The target was a DUF488 domain-containing protein from Methanobrevibacter.

Target sequence: MEIFTMVSSRKSAEEFFNNINQNKIELVLDVRLHNHSQLLGFTKGTDLEYFLDNISSCKYVHDERFCQTEEVLENYRKKIINWEEFEKKYLEFIEKRDMVTLFNKKYGNLHNVLILCSGKSPKTCHGRLLAQKLAKPPKKVIYL

Starting minibinder: GADKEVLKGARLLFRAIFNGEDPKEAIKIFERAKKKVSKKIAKIISKILKILKGDPKSKKGRRELMRLLIELLRAMREEKEKKKKHDHN

All structures and binding changes described here were computed, and none was measured in the lab.

The first mutant carried R11N, in the binder's first helix, where Arg11 had rested against target Ile55. When this change was modeled, the complex was destabilized relative to the starting design, which remained the baseline. Asn11 only grazed target Asn54, Ile55 and Ser56, and binder Phe18 lost a backbone hydrogen bond to target Gln22, although some new packing appeared along the fourth helix. Asparagine was probably too short to replace the long, nonpolar stem of arginine.

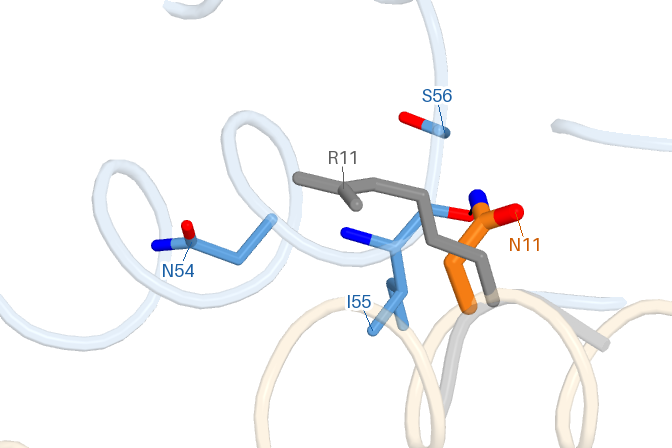
R11N near target Asn54, Ile55 and Ser56, with the old side chain in gray, the new one in orange and target residues in blue. Each close-up shows one of several predicted models, with close polar atoms joined by dashes; the discussion ignores those that don't recur across predictions.

Next came M66F, L69Q and L73W, all in the fourth helix. Met66 had touched target Ala13, Glu14 and Phe17, Leu69 had touched Ile55, and Leu73 had lain against Tyr50 and Phe51, with a backbone hydrogen bond to Tyr50. The resulting mutant was predicted to be a far looser binder than the baseline. It could not be placed reliably on the target. Two bulky rings and a polar amide may have spoiled a close hydrophobic fit, but their effects could not be separated.

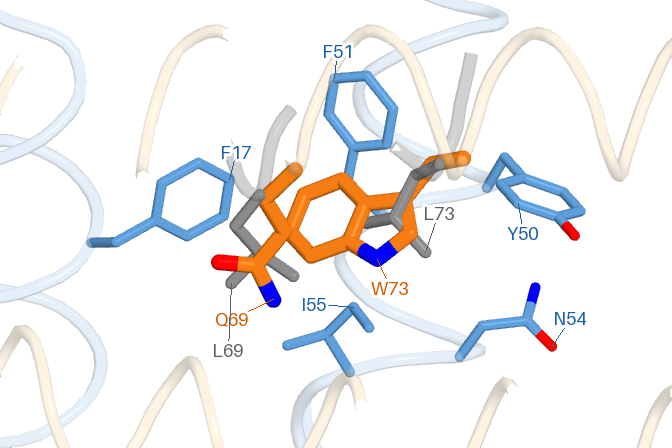
L73W and L69Q with target Phe17, Tyr50, Phe51, Asn54 and Ile55.

Another mutant combined L7E, F14Y and L69Y. Binder Leu7 had contacted target Asn54, binder Phe14 had sat against target Phe17, Asn21 and Ile55, and Leu69 had shared Ile55. This set greatly underperformed the baseline in the prediction. No dependable binding arrangement emerged, perhaps because a charge and two hydroxyl groups had been added to a largely nonpolar face.

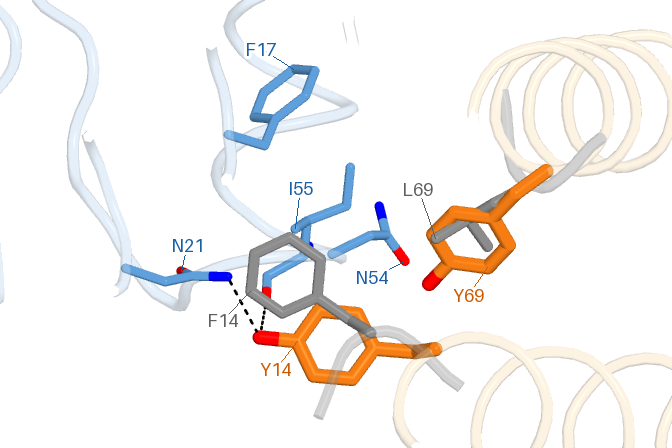
F14Y and L69Y with target Phe17, Asn21, Asn54 and Ile55.

L7M, A10S and R11K altered the first helix, where Leu7 met target Asn54, Ala10 skimmed Ile55 and Arg11 leaned on Ile55. With these changes, predicted binding stayed put, and the baseline was kept. Met7 still met Asn54, Ser10 still skimmed Ile55, and Lys11 reached both. Each replacement resembled the original in size, which likely explained the tolerance.

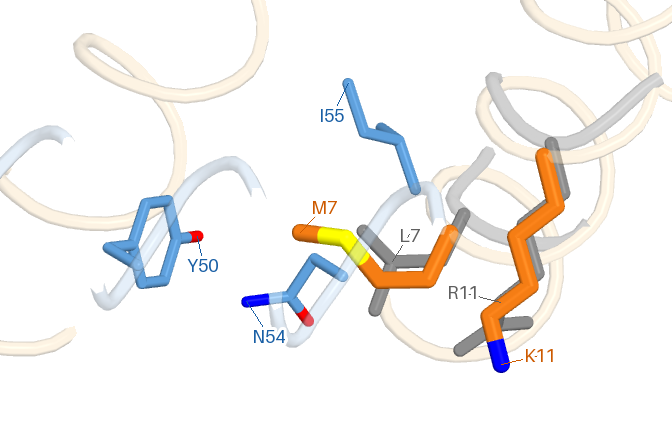
R11K and L7M with target Tyr50, Asn54 and Ile55.

I70L changed a fourth-helix residue that had nestled against target Phe42 and Phe51. When it was modeled, the complex was stabilized, and this mutant became the baseline. Leu70 kept both contacts and added target Phe17. Leucine has the same volume as isoleucine but branches farther from the backbone, which may have fitted the three aromatic rings better. It also tends to be more comfortable in a helix.

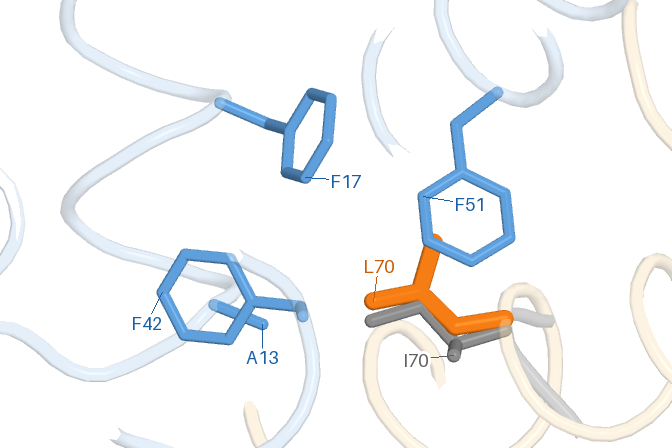
I70L with target Ala13, Phe17, Phe42 and Phe51.

R11K was then evaluated alone, on a baseline in which Arg11 touched target Asn54 and Ile55. The mutant was predicted to bind about as tightly as the baseline and was not adopted. Lys11 preserved both contacts. Together with the asparagine result, this suggested that a long, positively charged side chain served here, with no special need for arginine's guanidinium group.

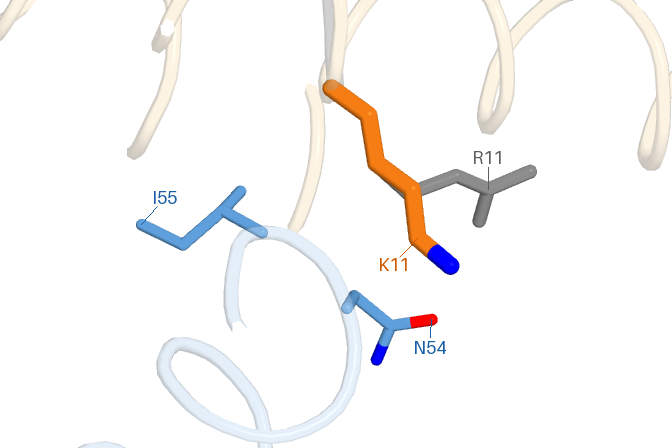
R11K beside target Asn54 and Ile55.

R63E reversed the charge of binder Arg63, which had lain against target Glu14 and formed a salt bridge with Glu15. In the computed comparison, this mutant matched the baseline, which stayed in place. Glu63 still packed against Glu14, despite their like charges, and the salt bridge was gone. That bridge apparently contributed little, as is common for ion pairs exposed to water.

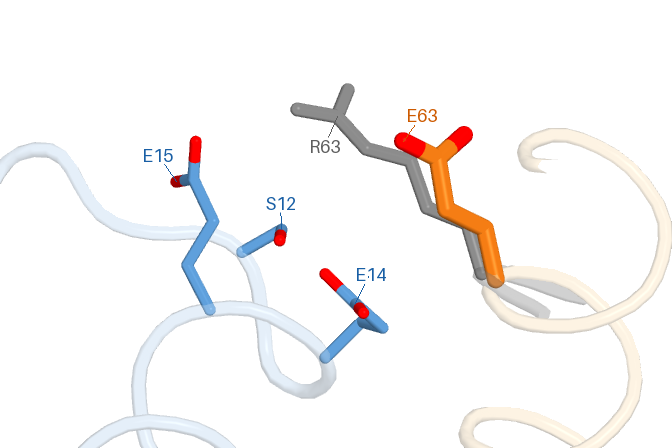
R63E near target Ser12, Glu14 and Glu15.

F14I, L69F and L73Y were made together. Binder Phe14 had contacted target Phe17, Asn21 and Ile55, Leu69 had contacted Ile55, and Leu73 had contacted Tyr50 and Phe51. With this trio, predicted binding fell steeply. The model found no convincing placement for the mutant. All three new residues were largely hydrophobic, hinting that this surface needed particular shapes as well as nonpolar character.

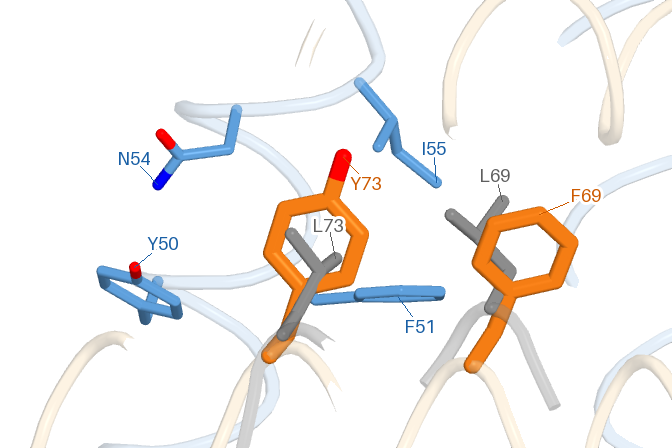
L73Y and L69F with target Tyr50, Phe51, Asn54 and Ile55.

The following mutant carried R11L, L69Q and L73D. Arg11 and Leu69 had both touched target Ile55, Arg11 had also reached Asn54, and Leu73 had covered Tyr50 and Phe51. When the set was modeled, the complex was strongly destabilized. The mutant's position on the target was left uncertain. Burying an amide and a carboxylate against nonpolar side chains would be costly, although no single change could be blamed.

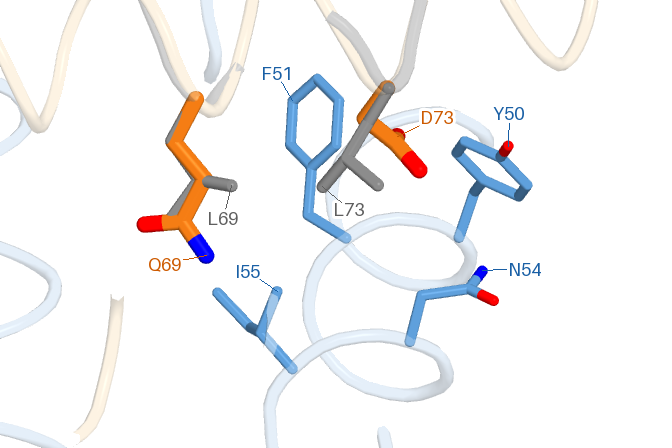
L73D and L69Q, laid onto the earlier design's pose, with target Tyr50, Phe51, Asn54 and Ile55.

R11K next appeared with F18Q and R62Q. Besides Arg11's contacts with target Asn54 and Ile55, this involved binder Phe18, which had spanned target Glu14, Phe17, Asn18 and Asn21 with a backbone hydrogen bond to Gln22, and Arg62, which had formed a salt bridge with Glu14. The result was a looser predicted binder than the baseline. Gln18 touched only target Asn18, hydrogen bonding to its backbone, Gln62 hardly reached Glu14, and Lys11 kept only Ile55. Since R11K alone had been neutral, the loss of the ring, the salt bridge or both was the likelier cause.

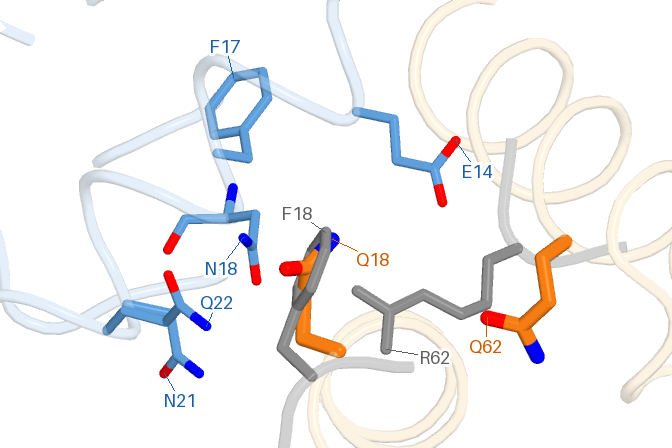
F18Q and R62Q with target Glu14, Phe17, Asn18, Asn21 and Gln22.

F14Y, on its own, added a hydroxyl to the binder ring that sat against target Phe17, Asn21 and Ile55. This mutant underperformed the baseline in the prediction. Tyr14 kept Phe17 and Ile55 but traded Asn21 for Ser56, and the backbone hydrogen bonds to target Gln22 and Tyr50 both disappeared. Making room for the hydroxyl may have nudged the whole binder out of position.

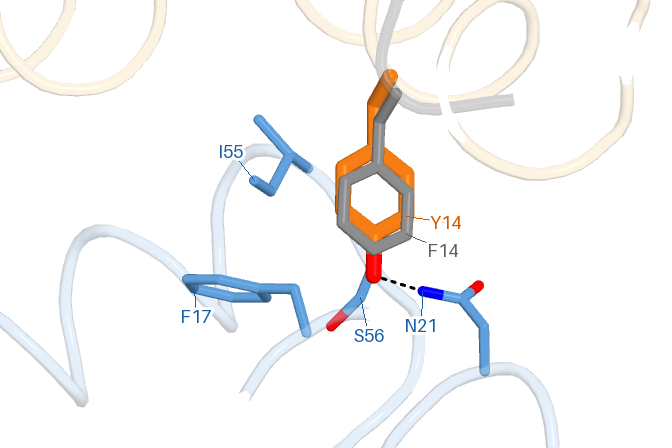
F14Y with target Phe17, Asn21, Ile55 and Ser56.

L73W was also examined alone, replacing the leucine that lay on target Tyr50 and Phe51. With this change, predicted binding went down. Trp73 retained both neighbors and spread onto target Asn54 and Ile55, but it lost the backbone hydrogen bond to Tyr50, and binder Leu7 and Arg11 lost their hold on Asn54 and Ile55. The large ring seemed to win its contacts by displacing the first helix, a reminder to inspect the whole interface after a local change.

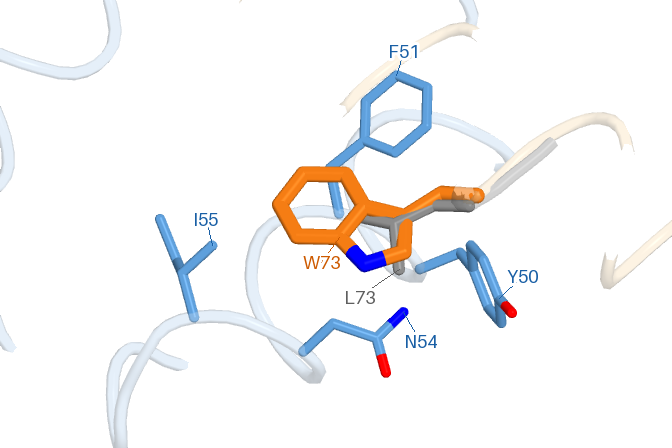
L73W with target Tyr50, Phe51, Asn54 and Ile55.

A further mutant combined L7T, M66R and R77F. Leu7 had touched target Asn54, and Met66 had touched Ala13, Glu14 and Phe17. Arg77 had formed a salt bridge with target Asp47, hydrogen bonded to the Thr46 backbone and rested on Tyr50. When these changes were modeled, the complex was greatly destabilized. No trustworthy arrangement was available to inspect, but phenylalanine could not have supplied Arg77's polar bonds, and a charge at position 66 may have sat poorly beside Phe17.

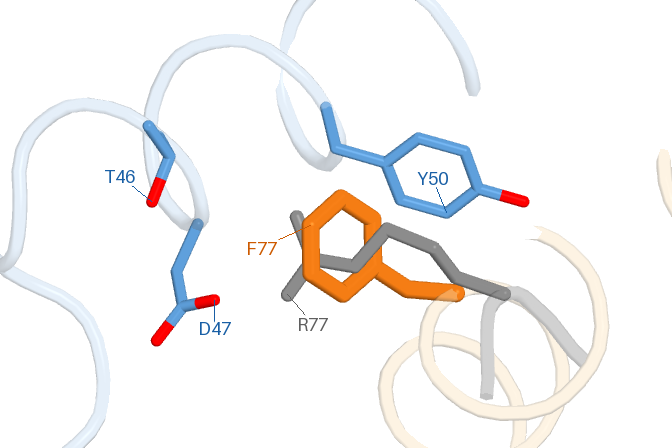
R77F with target Thr46, Asp47 and Tyr50.

F18H, R63K and R67D were evaluated as a group. Binder Phe18 had covered target Glu14, Phe17, Asn18 and Asn21, Arg63 had engaged Glu14 and Glu15, and Arg67 had made no consistent contact. The mutant was predicted to be a much tighter binder and became the baseline. His18 kept all four packing partners and the backbone hydrogen bond to target Gln22, while adding a hydrogen bond to target Asn18. Lys63 only brushed target Ser12 and Glu14, Asp67 only brushed Ala13, and Arg11 lost Asn54. A flat ring that can also hydrogen bond plausibly suited this amide-rich patch. However, F18H was never tested alone, and removing positive charge from the crowded stretch around position 67 could also have helped.

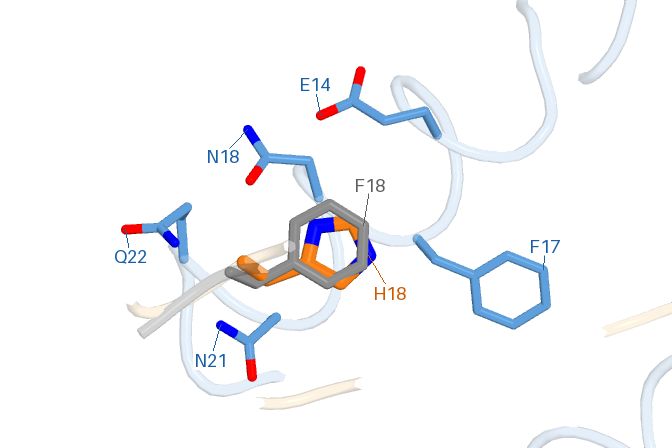
F18H with target Glu14, Phe17, Asn18, Asn21 and Gln22.

N19R lengthened the neighboring binder residue, Asn19, which had hydrogen bonded to target Asn21. In the computed comparison, it fell short of the baseline. Arg19 still bonded to Asn21, and His18 even gained a backbone hydrogen bond to that residue, so the contacts did not explain the decline.

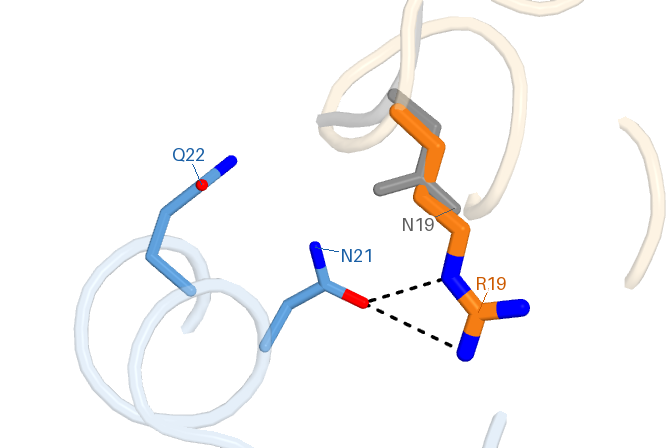
N19R beside target Asn21 and Gln22.

D67M, L73F and R74Q were combined in the fourth helix. Asp67 had brushed target Ala13, Leu73 had lain on Tyr50 and Phe51, and Arg74 had touched Phe51 while forming a salt bridge with Asp47. With these changes, predicted binding dropped. Met67 remained peripheral, and Gln74 made no lasting contact. Phe73 spread onto Asn54 and Ile55 and lost the backbone hydrogen bond to Tyr50, much as tryptophan had. Several binder residues gained contact with Phe51, while Leu69 left Ile55. The missing salt bridge and the larger residue at position 73 were both plausible causes.

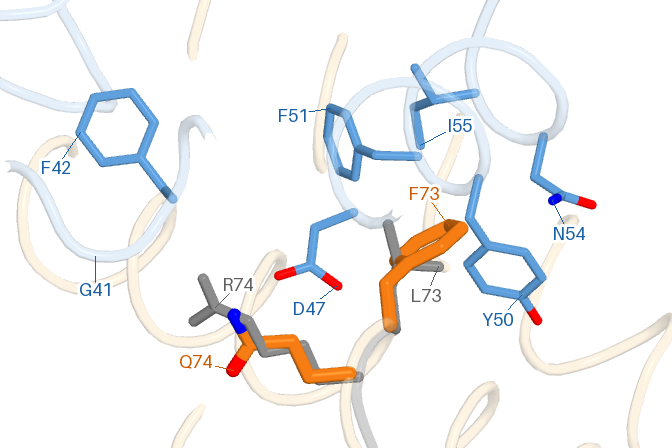
L73F and R74Q with target Asp47, Tyr50, Phe51, Asn54 and Ile55.

The best design overall therefore carried I70L, F18H, R63K and R67D. It was predicted to bind far better than the starting design, with a confidently modeled interface.

Final sequence: GADKEVLKGARLLFRAIHNGEDPKEAIKIFERAKKKVSKKIAKIISKILKILKGDPKSKKGRKELMDLLLELLRAMREEKEKKKKHDHN

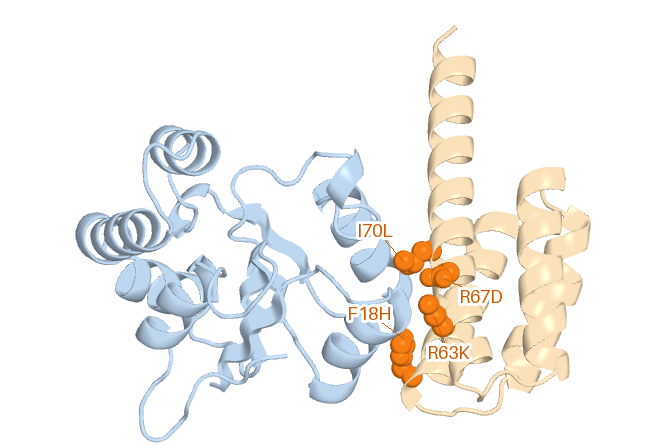
The whole final complex, with the target in pale blue, the binder in pale orange and side chains that differ from the start as orange spheres.

For this target, the predictions favored a closely fitted nonpolar center, with binder Phe14, Met66, Leu69, Leu70 and Leu73 covering target Phe17, Phe42, Tyr50, Phe51 and Ile55. Single changes supported leucine over isoleucine at position 70, leucine over tryptophan at 73, and phenylalanine over tyrosine at 14. The case for Met66 and Leu69 was less direct, since they were altered only in combinations, all of which fared very poorly.

Around that center, the predictions favored polar side chains matched to their neighbors: histidine at binder position 18 against target Asn18 and Asn21, asparagine rather than arginine at 19, and a long arginine or lysine at 11 beside target Ile55. The best design also kept Arg62 paired with target Glu14, and Arg74 and Arg77 paired with target Asp47, though none of these was tested alone. Position 63 tolerated either charge. The changes to avoid, by these predictions, were extra bulk or polarity in the center, a short side chain at position 11, and removal of the arginines at 62, 74 and 77.